# Mutating a nanobody against a Hymenobacter BLUF domain-containing protein

Target, a BLUF domain-containing protein from Hymenobacter: MKTYRLIYASTAARPLGPAEFERLLMQARIYNFSEGIGGLLLRAGGQFLEVLEGPEPAVAALYARIAADPRHVAVHTLEAAAVRGPLFRAASLGFAEVEPAALGRLTAYLDPAHRRALLPQGYDEQEIIADLLLEFVELHCPHVLGQPGDGAATYPQRSQYV

Starting nanobody, numbered sequentially: QVQLQESGGGLVQAGGSLRLSCAAAGRLFSNIVMGWFRQAPGKEREFVGTMDWSGDLTYYADSVKGRFIISRDNAKNTVYLQMNSLKPEDTAVYYCAALDYESVRGSRLEYWGQGTQVTVSS

Co-folded model of the target and the binder:
């Protein structure tokens, strides 16, 4: 089965209090566990970026539910494609609060319009996206990767010799 | 670290009922998702149902909705799966699983029980 990756950005429709956000995150973690979806949710103030990975029907159904959620607006897709393998553990959802400037730069680099300007360099678009995500996580929120050998599921690491 | 132990599996006739138990021993954090999965011979492991630690958030596979009920007993640190109106296609090894998030931002720990066999005869 091929892995499907979907990345989107959105804006909170209103401030979410701590309890409301914790419940939102728990609901997402229950769904991901149930459907075998892996992912990462990044937040900076009212800005979100989320990566979803898993079977295409499950990811597509989840994204449809996300896009209909009135708690955020301006939902837009940054990537939606079959990929060679997942970056994040299946059946889970990592979360990090990050600096607004850092999230803004990541979102801008992932934006298809900006990526099109960079494509003539001969790089595989999917590898560029994977490298951007892994580099961002290593620099800004390494805790979402988990610890090897502590019962954690294996996830792909960025190859230094690609 | 958490240890999960399933019990209550066995042979039952179609239309019958069975209750599985999953006892959790060890330290539990506040962000726990607990659930039941099953694996029939020659098939991939499939989701049955899940719940959060409070029991307020539950989610069931369509194939078992209305027939299976997840519940918990906080005093015993035990999660149950009540299986009603059993069918031969429910025959599988049933696994209890827990995803234990240390905090909203914390690392995820994953625990699985050894499984318990459920066999539904026609």
């Amino acid at each position: 089965m091929k892995t499907y990756r979907l990345i989107y950005a959105s804006t909170a429709a209103r401030p979410l209090g701590p309890a409301e956000f914790e419940r939102l995150l728990m609901q997402a973690r229950i769904y991901n566990f149930s459907e075998g979806i892996g992912g990462l949710l990044l937040r900076a103030g009212g800005q979100f970026l989320e990566v979803l990975e898993g079977p295409e029907p499950a990811v597509a159904a989840l994204y449809a539910r996300i896009a209909a959620d009135p708690r955020h607006v301006a939902v837009h897709t940054l990537e939606a494609a079959a990929v060679r393998g997942p970056l994040f553990r299946a059946a889970s959802l990592g979360f990090a609060e990050v600096e607004p400037a850092a999230l803004g730069r990541l979102t801008a680099y992932l934006d298809p319009a900006h990526r099109r300007a960079l494509l003539p360099q001969g790089y595989d678009e999917q590898e560029i996206i994977a490298d951007l995500l892994l580099e961002f996580v290593e620099l800004h929120c390494p805790h979402v990767l988990g610890q090897p050998g502590d019962g954690a599921a294996t996830y792909p690491q960025r190859s230094q010799y690609v | 670290q958490v240890q999960l132990q399933e019990s209550g599996g066995g042979l039952v006739q179609a239309g019958g009922s069975l209750r599985l138990s999953c006892a959790a021993a060890g330290r539990l954090f506040s962000n726990i998702v607990m659930g039941w999965f099953r694996q029939a011979p020659g098939k991939e492991r499939e989701f049955v149902g899940t719940m959060d630690w409070s029991g307020d958030l539950t989610y069931y596979a369509d194939s078992v909705k209305g027939r299976f009920i997840i519940s918990r007993d906080n005093a015993k640190n035990t999660v149950y799966l009540q299986m009603n109106s059993l069918k031969p296609e429910d025959t599988a090894v049933y696994y209890c699983a827990a995803l234990d998030y240390e905090s909203v931002r914390g690392s995820r720990l994953e625990y699985w029980g050894q499984g318990t066999q459920v066999t539904v005869s026609s």

All structures and binding effects described here were predicted by computation, and none was measured.

## Y101W

Binder Tyr101, in CDR3, lay against target Arg29 and hydrogen-bonded to the backbone of Leu93. For predicted binding, Y101W was strongly detrimental. The candidate could not be placed reliably on the target, perhaps because the bulkier tryptophan could not reproduce tyrosine's fit and hydrogen bond. The starting design remained the parent sequence.

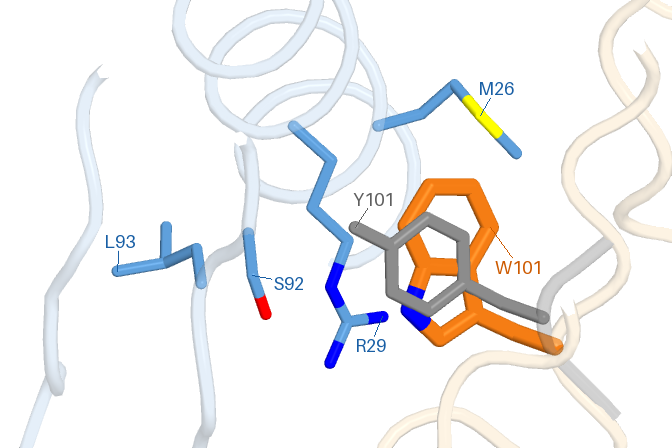
Y101W near target Arg29 and Leu93, with the old side chain gray, the new one orange and target residues blue. Dashes in these pictures mark polar contacts in a single prediction; the text goes by what most predictions agree on, which may be fewer bonds.

## V104P/R108F

In CDR3, Val104 touched target Glu22, Leu25 and Phe95, and its backbone hydrogen-bonded to Arg29. Arg108 contacted target Ala90 and Ser92, close to the like-charged Arg89. The candidate's predicted binding was far stronger than that of the parent sequence, which it replaced.

Pro104 kept the Glu22 contact and the Arg29 bond. Phe108 nestled against target Arg89, Ser92, Leu145 and Gly146 and formed a backbone hydrogen bond with Gln147. Exchanging charge repulsion for aromatic packing plausibly helped, as might a stiffer loop, but the mutations' contributions could not be separated.

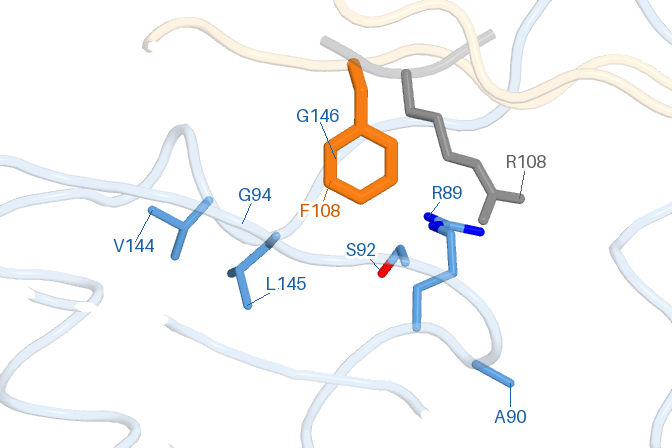
R108F beside target Arg89, Ser92, Leu145 and Gly146.

## S30L

Binder Ser30, in CDR1, had no persistent contact with the target. Given S30L, the model expected diminished binding, and the mutation was dropped. Leucine made no lasting contact either. Packing changed elsewhere, with binder Phe47 leaving target Phe33, but nothing at position 30 explained the result.

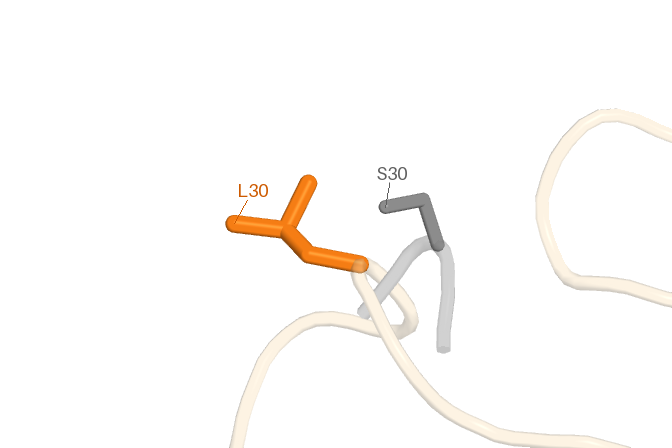
S30L, with no target residue near enough to draw.

## A97Y/E110Q

In CDR3, Ala97 only grazed target Phe33, while Glu110 formed a salt bridge with Arg89 and backbone hydrogen bonds with Gln147 and Gly149. What followed from A97Y/E110Q was a large predicted impairment, so the parent sequence stood.

The nanobody shifted. Both new residues touched target Phe33, which binder Val33 and Phe47 no longer reached, and position 110 lost its former bonds. Crowding by tyrosine, loss of the negative charge, or both could have been responsible.

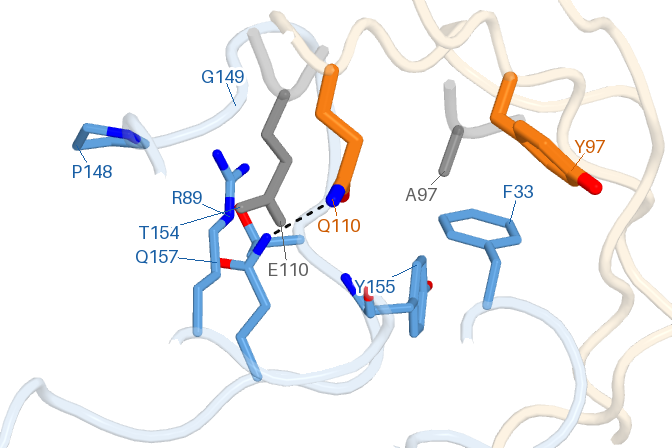
A97Y/E110Q with target residues including Phe33, Arg89 and Gly149.

## Y59D/F108Y

Tyr59, in CDR2, covered target Ile30, Tyr31 and Ser34, and Phe108 sat among target Arg89, Ser92, Leu145 and Gly146. Predicted affinity decreased following Y59D/F108Y, and neither mutation was kept.

Asp59 hydrogen-bonded to Ser34 but gave up Ile30 and Tyr31 and brought a negative charge near target Glu35. Tyr108 gained a hydrogen bond to Ser92 but lost Leu145. The added polar bonds apparently did not repay the lost packing, though either mutation might have dominated.

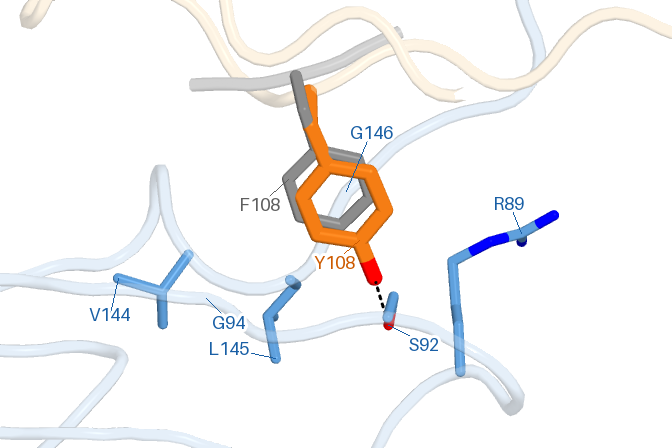
F108Y beside target Arg89, Ser92 and Leu145.

## Y59T/Y101K

This candidate replaced both the tyrosine covering target Ile30, Tyr31 and Ser34 and the one bonded to target Leu93. Carrying Y59T/Y101K, the nanobody was predicted to bind far worse than the parent sequence and was set aside. No dependable binding geometry emerged. Threonine may have been too short, and lysine may have been repelled by target Arg29.

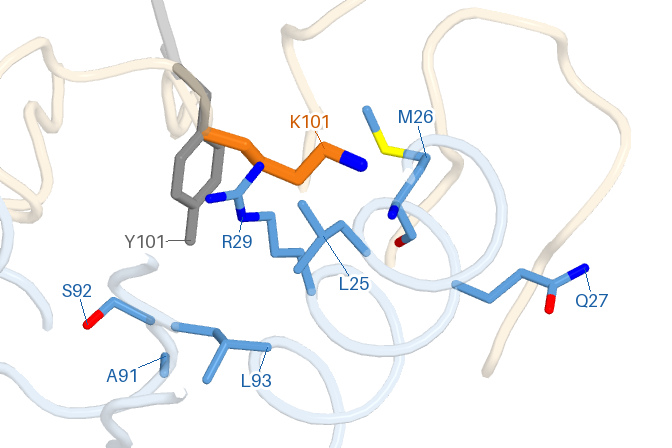
Y101K, overlaid on the earlier design's pose, near target Arg29 and Leu93.

## S30T

S30T added a methyl group to binder Ser30, which had no stable partner on the target. For predicted binding it was detrimental, and serine stayed. Thr30 also lacked steady contact. As with leucine, binder Trp112 lost touch with target Pro156, but this distant change offered no clear explanation.

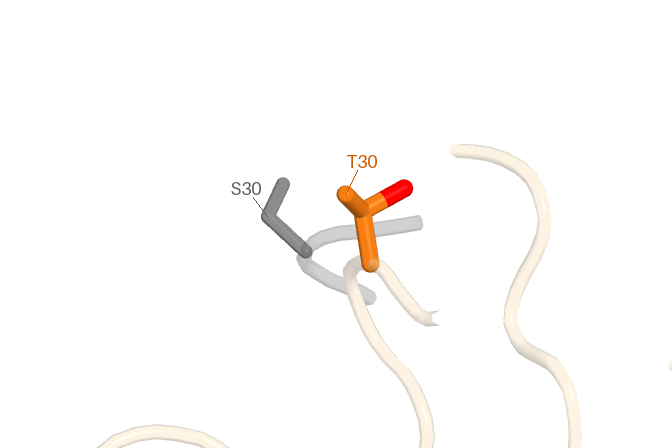
S30T, with no target residue within drawing range.

## S103N/G106W

In CDR3, Ser103 brushed target Arg29 and Gly106 brushed target His143. The candidate's predicted binding was far weaker than that of the parent sequence, and it was discarded. Its position on the target was uncertain. Tryptophan may have lacked room or disturbed a turn that needed glycine, although asparagine could also have contributed.

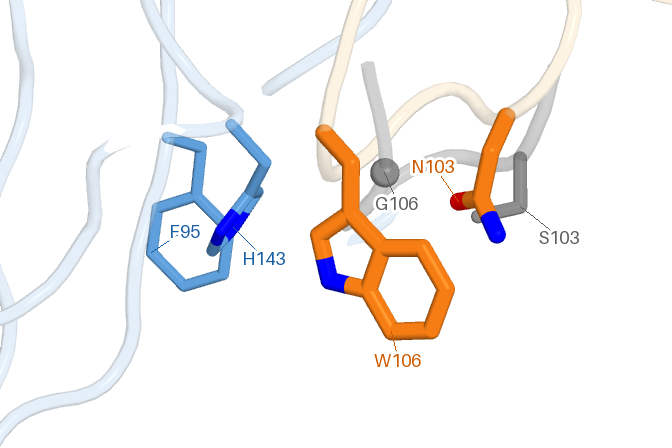
S103N/G106W with target Phe95 and His143.

## P104G

Binder Pro104 rested on target Glu22 and hydrogen-bonded through its backbone to Arg29. Given P104G, the model expected greatly diminished binding, so proline was retained. No reliable complex was obtained. Valine and proline both restrict the backbone and offer nonpolar surface, so glycine probably left the loop too flexible and too bare.

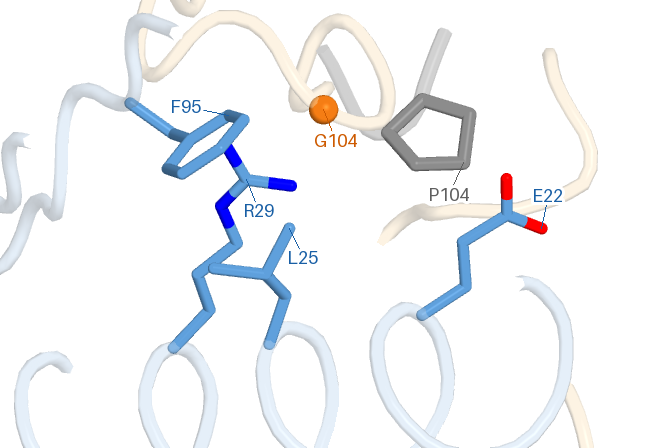
P104G, overlaid on the earlier design's pose, near target Glu22, Leu25, Arg29 and Phe95.

## Y101Q

Y101Q put glutamine in place of the binder tyrosine that touched target Arg29 and bonded to Leu93. A large predicted impairment followed, leaving the parent sequence unchanged. As with tryptophan and lysine here, the model found no convincing placement. The site seemed to need tyrosine's particular combination of a flat ring and a hydroxyl at its tip.

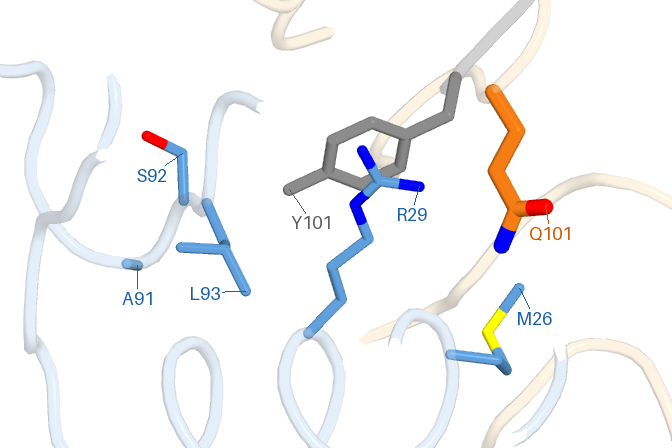
Y101Q, overlaid on the earlier design's pose, near target Arg29 and Leu93.

## Y59W

Y59W enlarged the binder ring lying across target Ile30, Tyr31 and Ser34. Predicted affinity decreased, and the mutation was not adopted. Trp59 reached Ile30 and Tyr31 but not Ser34, and binder Phe47 lost contact with target Phe33. Together with the aspartate and threonine candidates, this suggested that tyrosine's size suited this helical surface.

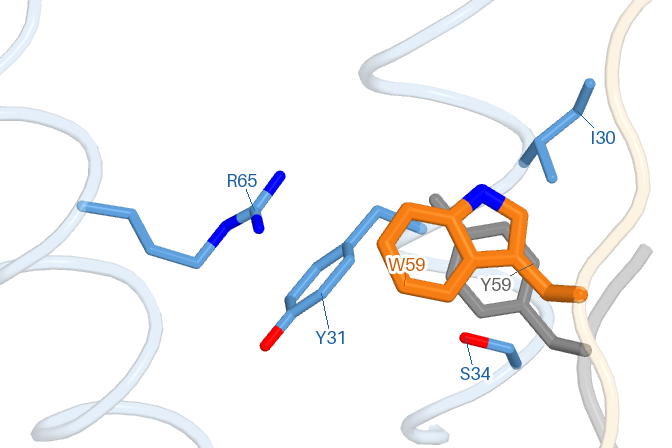
Y59W beside target Ile30, Tyr31, Ser34 and Arg65.

## L109K

Binder Leu109, in CDR3, leaned on target Gln147. Carrying L109K, the nanobody was predicted to bind better, and it became the parent sequence. Lys109 lay against target Gly149 instead. A flexible, positive side chain probably suited this polar loop better than leucine did, especially with the acidic Asp150 next along the target chain.

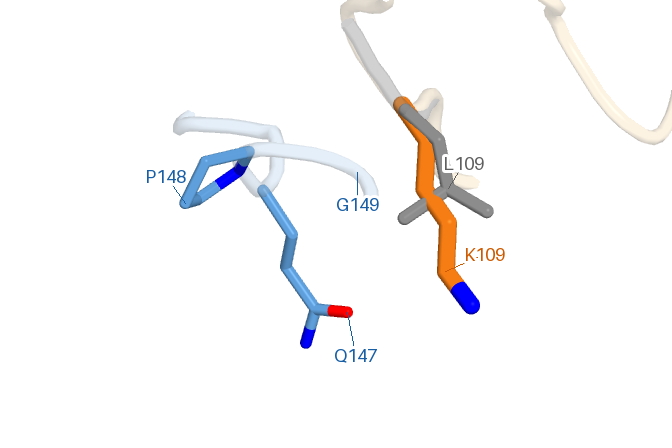
L109K beside target Gln147, Pro148 and Gly149.

## F108V

Binder Phe108 packed against target Arg89, Ser92, Leu145 and Gly146, with a backbone bond to Gln147. For predicted binding, F108V was strongly detrimental, and phenylalanine stayed. Val108 scarcely reached Arg89 and Ser92, and both it and binder Glu110 lacked the backbone bonds to Gln147. Hydrophobicity alone seemed insufficient: the ring likely filled the site and held the target loop alongside CDR3.

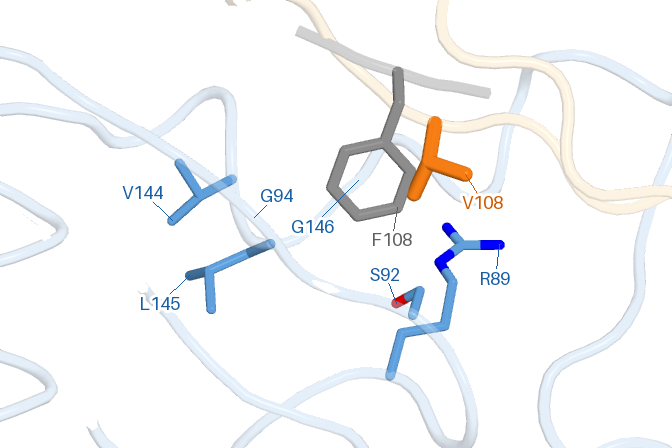
F108V among target Arg89, Ser92, Leu145 and Gly146.

## F29T/R105Y

Phe29, in CDR1, made no lasting target contact. Arg105, in CDR3, touched target Phe95 but sat near the like-charged Arg43. The candidate's predicted binding was stronger than that of the parent sequence, and both mutations were carried forward.

Thr29 remained off the interface. Tyr105 packed against target Phe21, Glu22, Leu25 and Phe95, hydrogen-bonded to Glu22 and made a backbone bond to His143. Filling this largely hydrophobic patch while removing a repulsion was the likelier source of the gain, although R105Y was never tried alone.

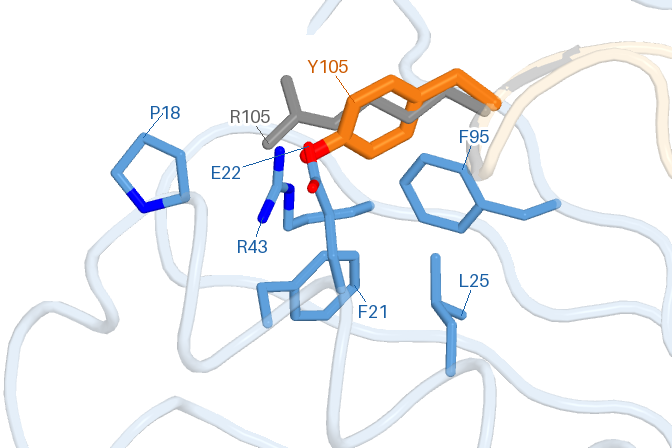
R105Y near target Phe21, Glu22, Leu25, Arg43 and Phe95.

## S103R

Binder Ser103 made only glancing contact with target Arg29. Given S103R, the model expected diminished binding, and serine was kept. Arg103 gained no real contact, while binder Tyr105 lost its hydrogen bond to Glu22 and Ser107 its packing on His143. A larger, positive residue near Arg29 may have unsettled the loop.

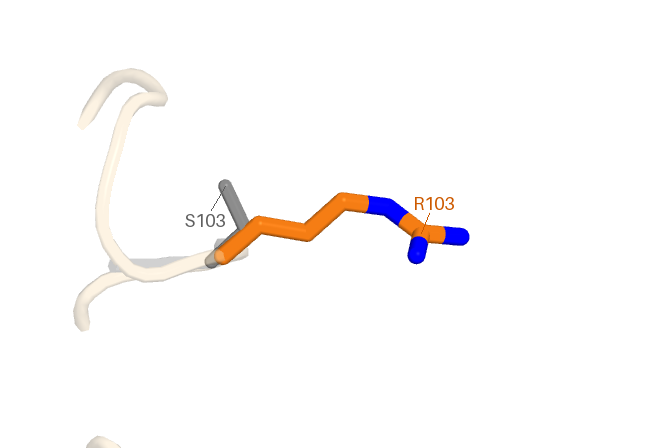
S103R, with no target residue close enough to show.

## The final design

The best design carried F29T/V104P/R105Y/R108F/L109K and was predicted to bind far better than the starting nanobody. In its confidently modelled interface, Lys109 also formed a salt bridge with target Asp150.

Final sequence: QVQLQESGGGLVQAGGSLRLSCAAAGRLTSNIVMGWFRQAPGKEREFVGTMDWSGDLTYYADSVKGRFIISRDNAKNTVYLQMNSLKPEDTAVYYCAALDYESPYGSFKEYWGQGTQVTVSS

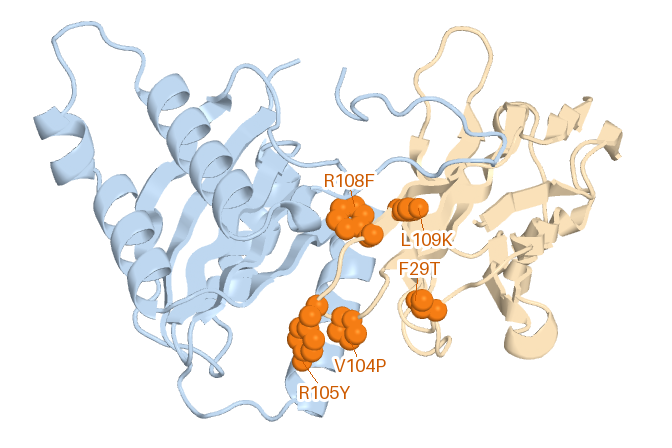
The final complex, with the target pale blue, the binder pale orange and side chains that differ from the start as orange spheres.

## What the target wants from a binder

The predictions favored a CDR3 with well-fitted aromatic side chains: Tyr101 between target Arg29 and Leu93, Tyr105 on the patch around Phe21, Leu25 and Phe95, and Phe108 against Arg89, Ser92 and Leu145, with Pro104 probably steadying the loop. They also favored complementary charges, pairing binder Glu110 with target Arg89 and Lys109 with Asp150, supported by backbone bonds to Gln147 and Gly149.

On the target helix bearing Ile30, Phe33 and Ser34, the preferred arrangement was binder Tyr59 alongside the largely nonpolar surface of Val33, Phe37, Phe47, Thr50 and Leu99.

The predictions disfavored replacing Tyr59 or Tyr101, shrinking Phe108, placing glycine at 104 and enlarging Ser30 or Ser103. Less certainly, since the evidence came from paired mutations, they argued against bulk at 97 or 106, loss of charge at 110, and like charges near target Glu35, Arg43 or Arg89.